# Nanobody designs against a Planctomycetota PrcB C-terminal domain-containing protein

Target, a PrcB C-terminal domain-containing protein: MLVGAVAIVGCQLDKPGPTTLPADAEELPILWQTSGTYSRLTKAVRLVIRDAGTLAQVPLCEVPVNFETEMVLLAGLGPTPRSDCGIIIQQAWKKNGRIWVLERQVYPGSQMSSGLRPASPWTVVVVPRSDLDVEGYSSSPPRGLLLPGSPPH

Starting nanobody, numbered sequentially like the target: QVQLVETGGGLVQAGGSLRLSCAASGNISGINNMGWFRQAPGKQRELVAAITRGGSTDYADSVKGRFTISRDNTKGSVYLQMNSLKPEDTAVYYCAAMVSEGRDGTPVYWGRGTQVTVSS

Modelled complex:
Amino acid sequence: MLVGAVAIVGCQLDKPGPTTLPADAEELPILWQTSGTYSRLTKAVRLVIRDAGTLAQVPLCEVPVNFETEMVLLAGLGPTPRSDCGIIIQQAWKKNGRIWVLERQVYPGSQMSSGLRPASPWTVVVVPRSDLDVEGYSSSPPRGLLLPGSPPH
Amino acid sequence: QVQLVETGGGLVQAGGSLRLSCAASGNISGINNMGWFRQAPGKQRELVAAITRGGSTDYADSVKGRFTISRDNTKGSVYLQMNSLKPEDTAVYYCAAMVSEGRDGTPVYWGRGTQVTVSS
């Protein structure tokens, strides 16, 4: 296989997912979003987070969320060879009793990325709360998700 | 944390101009580089312009000479002057800010976007 060609891209999404919003779907507004190219995440992860205890287990950033009316979607690619590419959640919607999430790549360039290592891109969004299953997202963080490390300040 | 709010989008005829504004609230002293991105239907989110705290700028090739980014560091505001607009500039425009939070990295915070539609 052409491993070198894949490594040149370096920031490919690690799972299949929807590519367009269906015309008859109920869009879930994205109320707040952040992303980064640096994290201690050791593997790809997709989480729907509905309580503060779970959020505290994955401390990528401070999240302005009211869990009474809102919830958090978190996506991480795990370690990548590039520090200048990332992931965003573009859209989310309800359809057929489930929530679907459209993920996309973003290339923030050197001026909009930290360059810090390890490169492990992530995004966090706040959306309206729902108890529906989120396709491809788990409510429980996997074991060994974060590398140990000291907070910088 | 930082929240970003874009204003100034709208409908404009080709050849026209718009000025986008982005206001930051929260920990604005931690804001480092700022930028504007855009996303057209079915496309990835692309960088349009970025500006450092010191005022150094970078532009996508497709907008050079037509768009100008500027910022006000004391307000935590960033602006995009868009001249000679073309239908291909139609997109949702997103404000972005890198924020130093004293943590492991410098996350990018995103605004919710403002629609720009350029009619022929």

All structures and binding changes described here were computed, not measured.

## Asparagine 33 to tyrosine, arginine 103 to lysine

The binder's Asn33, in CDR1, lay against target Gln111 and hydrogen-bonded to its backbone. Arg103, in CDR3, had no lasting contact. Put simply, these swaps were predicted to make the binder stick far less tightly, and the starting design remained the incumbent. No reliable pose emerged, perhaps because tyrosine was too bulky to reproduce the hydrogen bond.

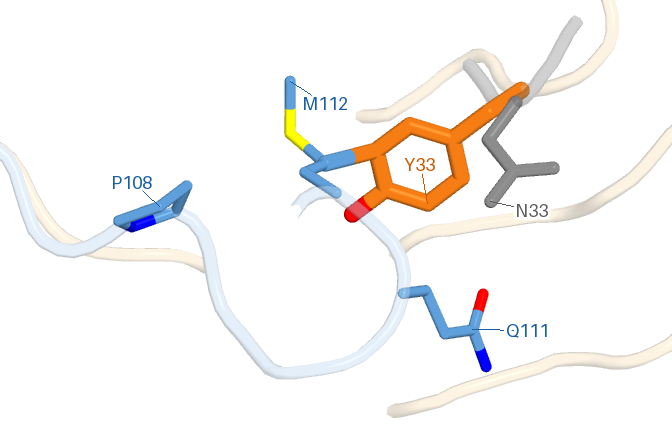
Asparagine 33 to tyrosine near target Pro108, Gln111 and Met112, with the old side chain gray, the new orange and the target blue. These views use one predicted model apiece and draw its polar contacts as dashes; some don't hold up in repeat predictions, and the text doesn't count them.

## Asparagine 33, arginine 103 and glycine 105 to glutamate

This design changed the same two binder positions plus Gly105, which grazed target Tyr38 and Leu116. It behaved in the model as a severely compromised binder, with no settled placement. Glutamate's charged side chain cannot donate a hydrogen bond as asparagine can, though the added negative charge may also have mattered.

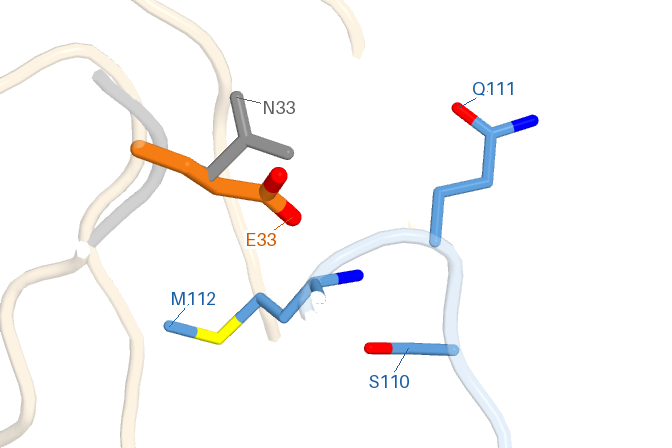
Asparagine 33 to glutamate near target Ser110, Gln111 and Met112.

## Aspartate 58 to leucine, glycine 102 to asparagine

The binder's Asp58, in CDR2, only brushed target Gln111, and Gly102 had no steady partner. The variant's predicted hold was much weaker. Its pose was uncertain, and such sparse original contacts did not explain the loss.

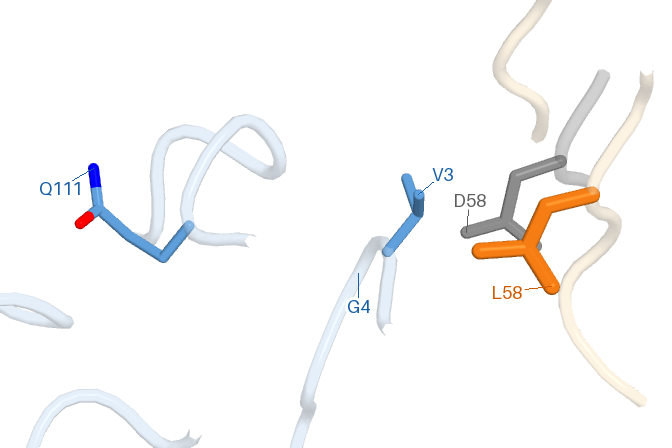
Aspartate 58 to leucine with target Val3, Gly4 and Gln111.

## Isoleucine 51 to leucine, aspartate 58 to lysine, tyrosine 109 to leucine

The binder's Ile51 and Asp58 skimmed target Gln111, while Tyr109, in CDR3, rested on target Trp32 and Thr34. These swaps strongly disfavored predicted binding and left no dependable pose. Losing a flat ring beside the tryptophan was one plausible cause, and the charge reversal at 58 another.

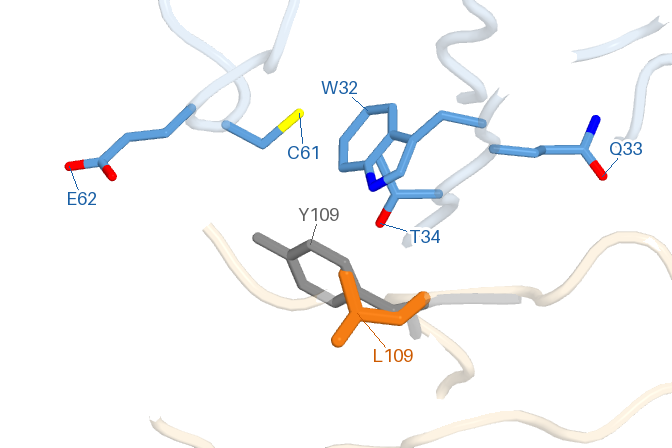
Tyrosine 109 to leucine, overlaid on the earlier pose, near target Trp32, Thr34 and Glu62.

## Proline 107 to glutamate, tyrosine 109 to isoleucine

The binder's Pro107 sat against target Trp122, and Tyr109 against target Trp32 and Thr34. The model suggested that this design may well bind far less tightly than the incumbent. It could not be placed with confidence, possibly because both rings that met target tryptophans were gone.

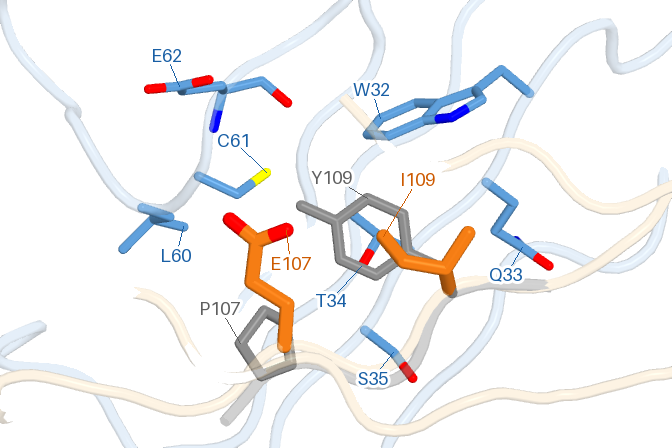
Proline 107 to glutamate and tyrosine 109 to isoleucine, overlaid on the earlier pose, near target Trp32, Thr34 and Ser35.

## Glycine 35 to glutamate, threonine 52 to leucine

The binder's Gly35, in CDR1, lightly touched target Met112, and Thr52, in CDR2, just reached target Gln111. The swaps were predicted to loosen binding greatly. No clear pose formed. Both side chains grew, which may have crowded this target loop.

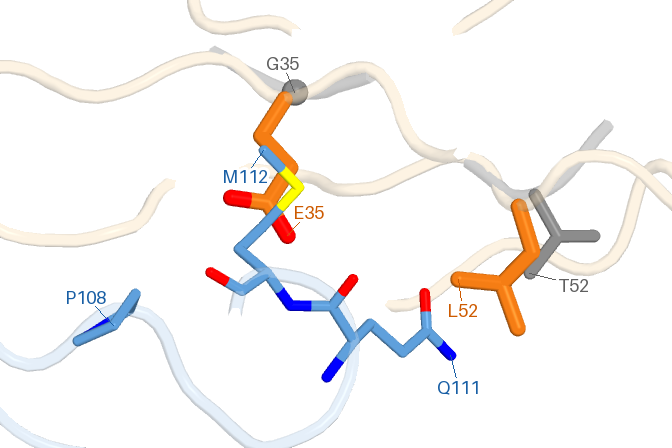
Glycine 35 to glutamate and threonine 52 to leucine, overlaid on the earlier pose, near target Pro108, Gln111 and Met112.

## Proline 107 to valine, tyrosine 109 to arginine

These swaps again replaced the binder residues resting on target Trp122, Trp32 and Thr34. The design was modelled as a badly compromised binder without a reliable pose. Valine kept 107 nonpolar but lacked proline's backbone constraint, and arginine put a flexible charge in place of an aromatic ring. Either could have been responsible.

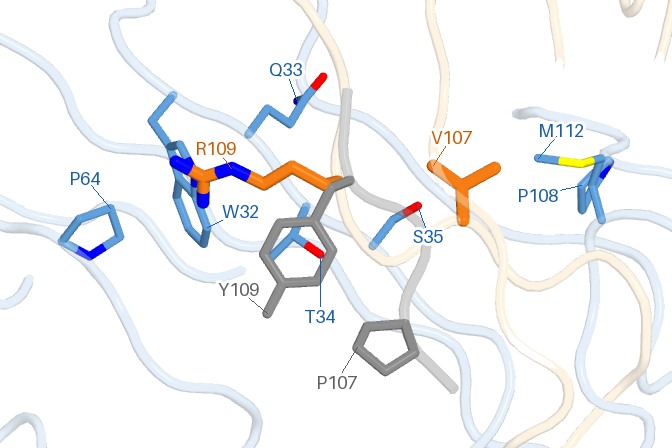
Proline 107 to valine and tyrosine 109 to arginine, overlaid on the earlier pose, near target Trp32, Thr34 and Ser35.

## Aspartate 104 to leucine, valine 108 to threonine

In the binder's CDR3, Asp104 leaned on target Tyr38 and formed a salt bridge with target Arg40. Val108 made backbone hydrogen bonds to target Thr34 and Ser35. The computed hold was far weaker, and the pose unresolved. Removing the charge at 104 or adding polarity at 108 could account for this.

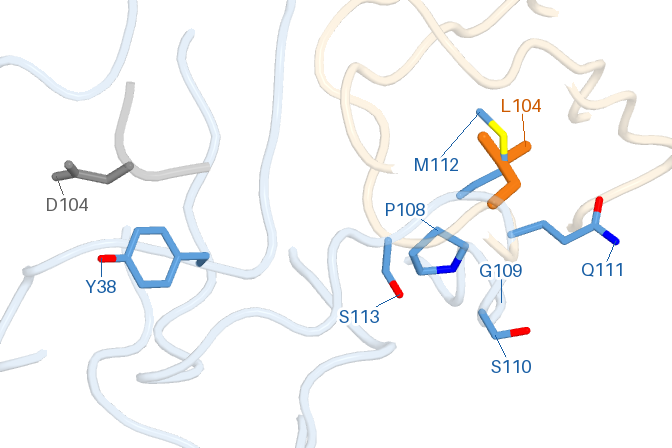
Aspartate 104 to leucine, overlaid on the earlier pose, with target Tyr38, Met112 and Ser113.

## Isoleucine 51 to threonine, valine 108 to isoleucine, tyrosine 109 to phenylalanine

The binder's Ile51 grazed target Gln111, Val108 bonded through its backbone to target Thr34 and Ser35, and Tyr109 lay on target Trp32 and Thr34. These swaps favored predicted binding, and all three were carried into a new incumbent.

Ile108 kept the backbone bonds and also reached target Met112, while Phe109 and Thr51 touched what their predecessors had. In the binder's framework, Gln44 gained contact with target Tyr107 and Arg45 lost its hydrogen bond to target Gln33. Isoleucine keeps valine's strand-friendly branching and adds a carbon, so fuller nonpolar packing was a likely contributor, though no swap was tested alone.

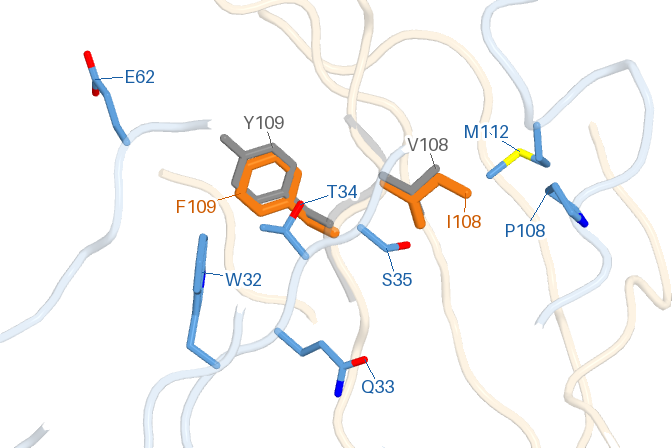
Valine 108 to isoleucine and tyrosine 109 to phenylalanine near target Trp32, Thr34, Ser35 and Met112.

## Alanine 50 to serine, phenylalanine 109 to tyrosine

The binder's Ala50, in CDR2, nestled against target Gln111 and Met112, and Phe109 covered target Trp32 and Thr34. By prediction, this design may well bind more tightly than the incumbent, which it replaced.

Ser50 kept alanine's contacts and added a hydrogen bond to target Gln111, as did the backbone of binder Ser56. Ile108 now also met target Pro108. The restored Tyr109 rested only on target Trp32, and binder Gln44 left target Tyr107. A small hydroxyl plausibly suited the glutamine's amide without crowding the methionine, but the two swaps were not separated.

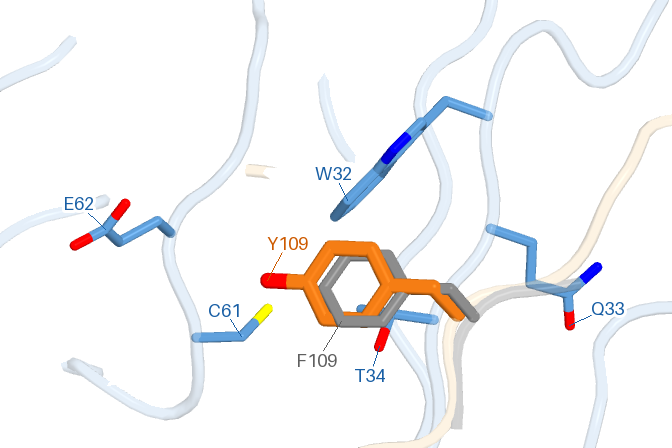
Phenylalanine 109 to tyrosine near target Trp32, Thr34 and Glu62.

## Serine 50 to aspartate, threonine 52 to valine, glutamate 101 to methionine

In the incumbent, Ser50 bonded to target Gln111 and touched Met112, Thr52 pressed on target Gln111, and Glu101 lay against target Glu62, bonding to its backbone. The swaps were expected to make the binder stick much less tightly.

Asp50 kept the hydrogen bond but lost target Met112, while Val52 and Met101 made no lasting contacts. The binder's Ser56 bond to target Gln111 also went, as did Asp104's contact with target Tyr38 and Arg112's with target Leu31. A charge beside the methionine may have been unwelcome, as may the loss of polar groups at 52 and 101.

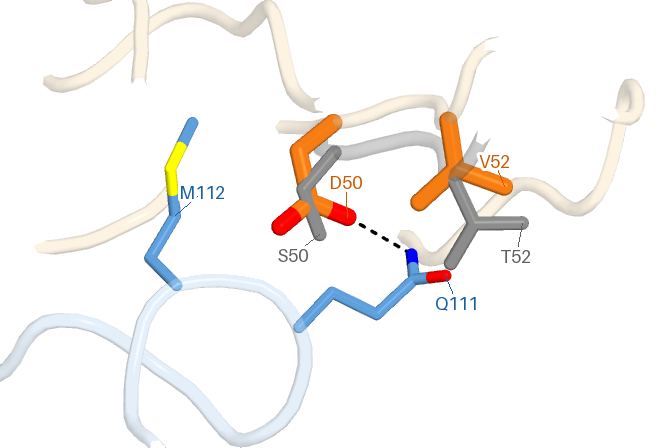
Serine 50 to aspartate and threonine 52 to valine beside target Gln111 and Met112.

## Aspartate 104 and isoleucine 108 to leucine

The binder's Asp104 rested on target Tyr38. Ile108 bonded to target Thr34 and Ser35 and filled space beside target Pro108 and Met112. The design behaved computationally as a heavily compromised binder with no trustworthy pose. Leucine branches farther from the backbone and may have fitted poorly at 108, but Leu104 had also featured in an earlier large loss.

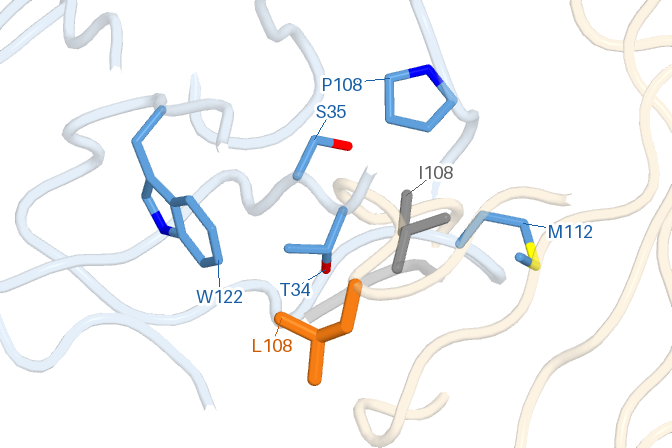
Isoleucine 108 to leucine, overlaid on the earlier pose, near target Thr34, Ser35, Pro108 and Met112.

## Serine 50 to alanine, methionine 98 to tyrosine, aspartate 104 to asparagine

The binder's Ser50 engaged target Gln111 and Met112, Met98 in CDR3 lay against target Met112 and Ser113, and Asp104 met target Tyr38. The modelled hold was much weaker.

Ala50 now only grazed target Gln111, Tyr98 target Pro108, and Asn104 target residues 59 to 61. The binder's Asn33, Phe37 and Thr52 lost interactions with target Gln111 or Met112, while Gln44 and Arg45 gained some around target Gln105. This suggested a shifted binder. Alanine had been accommodated at 50 before, so the bulky tyrosine or the lost charge seemed likelier causes.

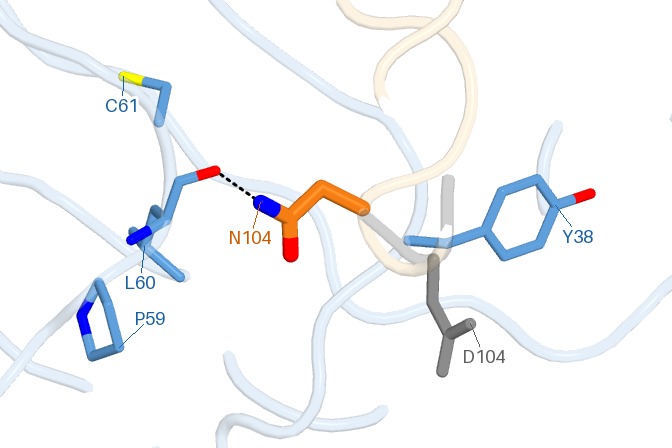
Aspartate 104 to asparagine with target Tyr38, Pro59, Leu60 and Cys61.

## Alanine 96 to leucine, tyrosine 109 to proline

The binder's Ala96, at the base of CDR3, brushed target Met112, and Tyr109 lay on target Trp32. The swaps sharply disfavored computed binding, and no convincing pose remained. Proline removed the aromatic ring and may have distorted the neighboring backbone bonds, while leucine may have crowded the methionine.

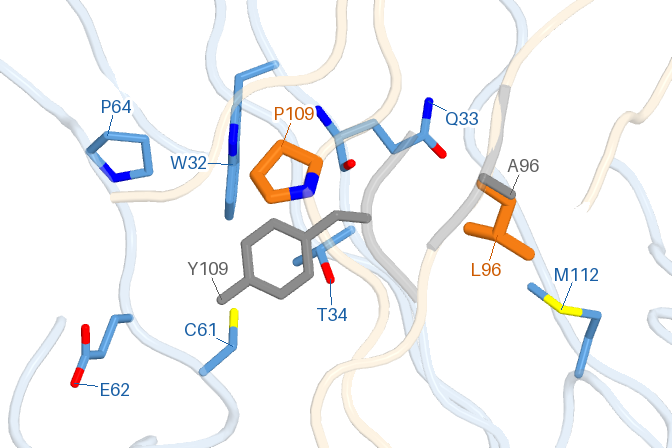
Alanine 96 to leucine and tyrosine 109 to proline, overlaid on the earlier pose, near target Trp32, Thr34 and Met112.

## Threonine 52 to tyrosine, glycine 105 to leucine, isoleucine 108 to valine

The binder's Thr52 contacted target Gln111, and Gly105 skimmed target Tyr38, Ser114 and Leu116. Ile108 bridged target Thr34 and Ser35 to Pro108 and Met112. The prediction was that this design may well bind far less tightly than the incumbent. Its placement was unclear. Since valine had served at 108 in the starting design, added bulk at 52 or 105 was the stronger suspect.

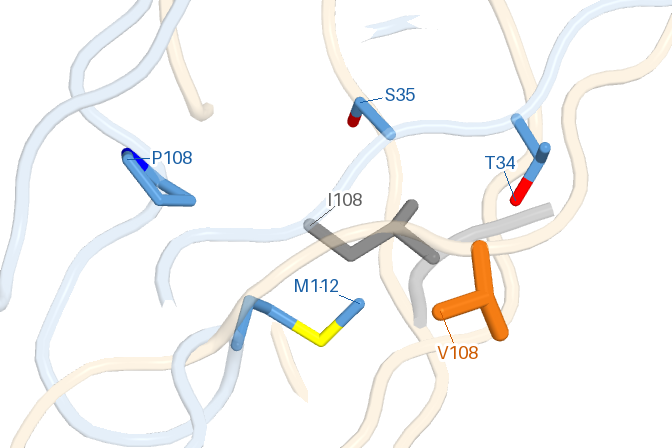
Isoleucine 108 to valine, overlaid on the earlier pose, near target Thr34, Ser35, Pro108 and Met112.

## Aspartate 58 to histidine, isoleucine 108 to asparagine

The binder's Asp58 just reached target Gln111, while Ile108 made its backbone bonds and met target Pro108 and Met112. These swaps were predicted to make it stick far less tightly, with no firm pose. A polar amide probably suited those nonpolar neighbors poorly, although every design that replaced Asp58 had fared badly.

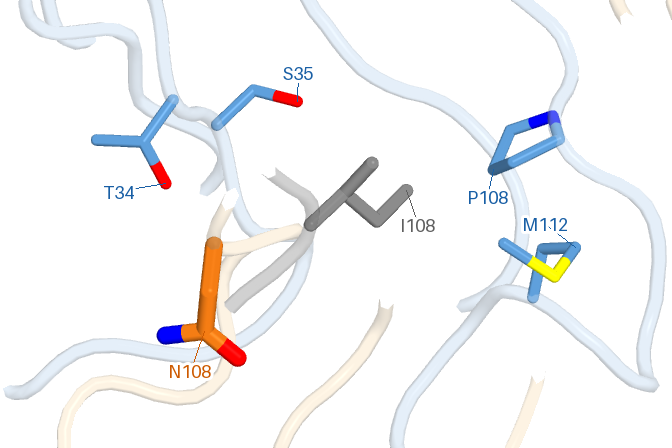
Isoleucine 108 to asparagine, overlaid on the earlier pose, near target Thr34, Ser35, Pro108 and Met112.

## The resulting design

The best design carried alanine 50 to serine, isoleucine 51 to threonine and valine 108 to isoleucine. It had a confidently modelled interface and was predicted to bind far better than the start.

Its sequence: QVQLVETGGGLVQAGGSLRLSCAASGNISGINNMGWFRQAPGKQRELVASTTRGGSTDYADSVKGRFTISRDNTKGSVYLQMNSLKPEDTAVYYCAAMVSEGRDGTPIYWGRGTQVTVSS

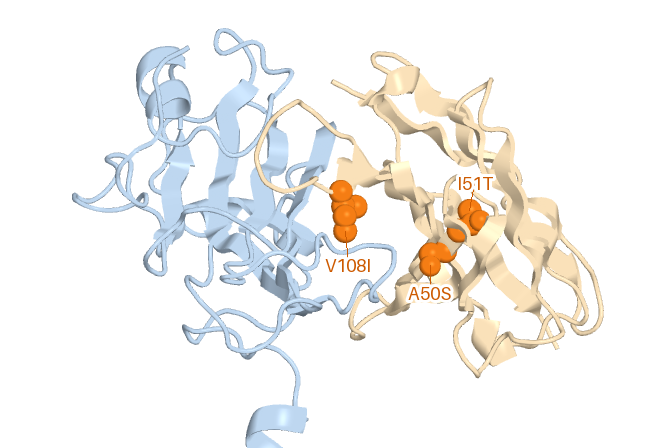
The whole final complex, with the target pale blue, the binder pale orange and the changed side chains as orange spheres.

## What the predictions favored

The predictions favored a binder that paired its backbone with target residues 33 to 35, through Ile108 and framework Trp110, while enclosing target Gln111 and Met112. Position 108 appeared to want a nonpolar, beta-branched side chain, with isoleucine reaching target Pro108 and Met112. Alongside it, the favored designs kept Pro107 on target Trp122 and tyrosine or phenylalanine at 109 on target Trp32.

Around target Gln111, the preference was for compact polar binder residues: Asn33, Ser50 and Thr52. The binder's Phe37 and Met98 supplied nonpolar surface for target Met112, and Asp104 rested on target Tyr38. Framework Gln39 and Gln44 hydrogen-bonded to target Gln90 and Gln105, but were never varied.

The predictions argued against added bulk or charge near target Gln111 and Met112. They also went against leucine or polar residues at binder position 108, nonaromatic residues at 109, and replacing the binder's Asp58, Asp104, Gly105 or Pro107. Every design combined swaps, so these position-by-position preferences remained inferences.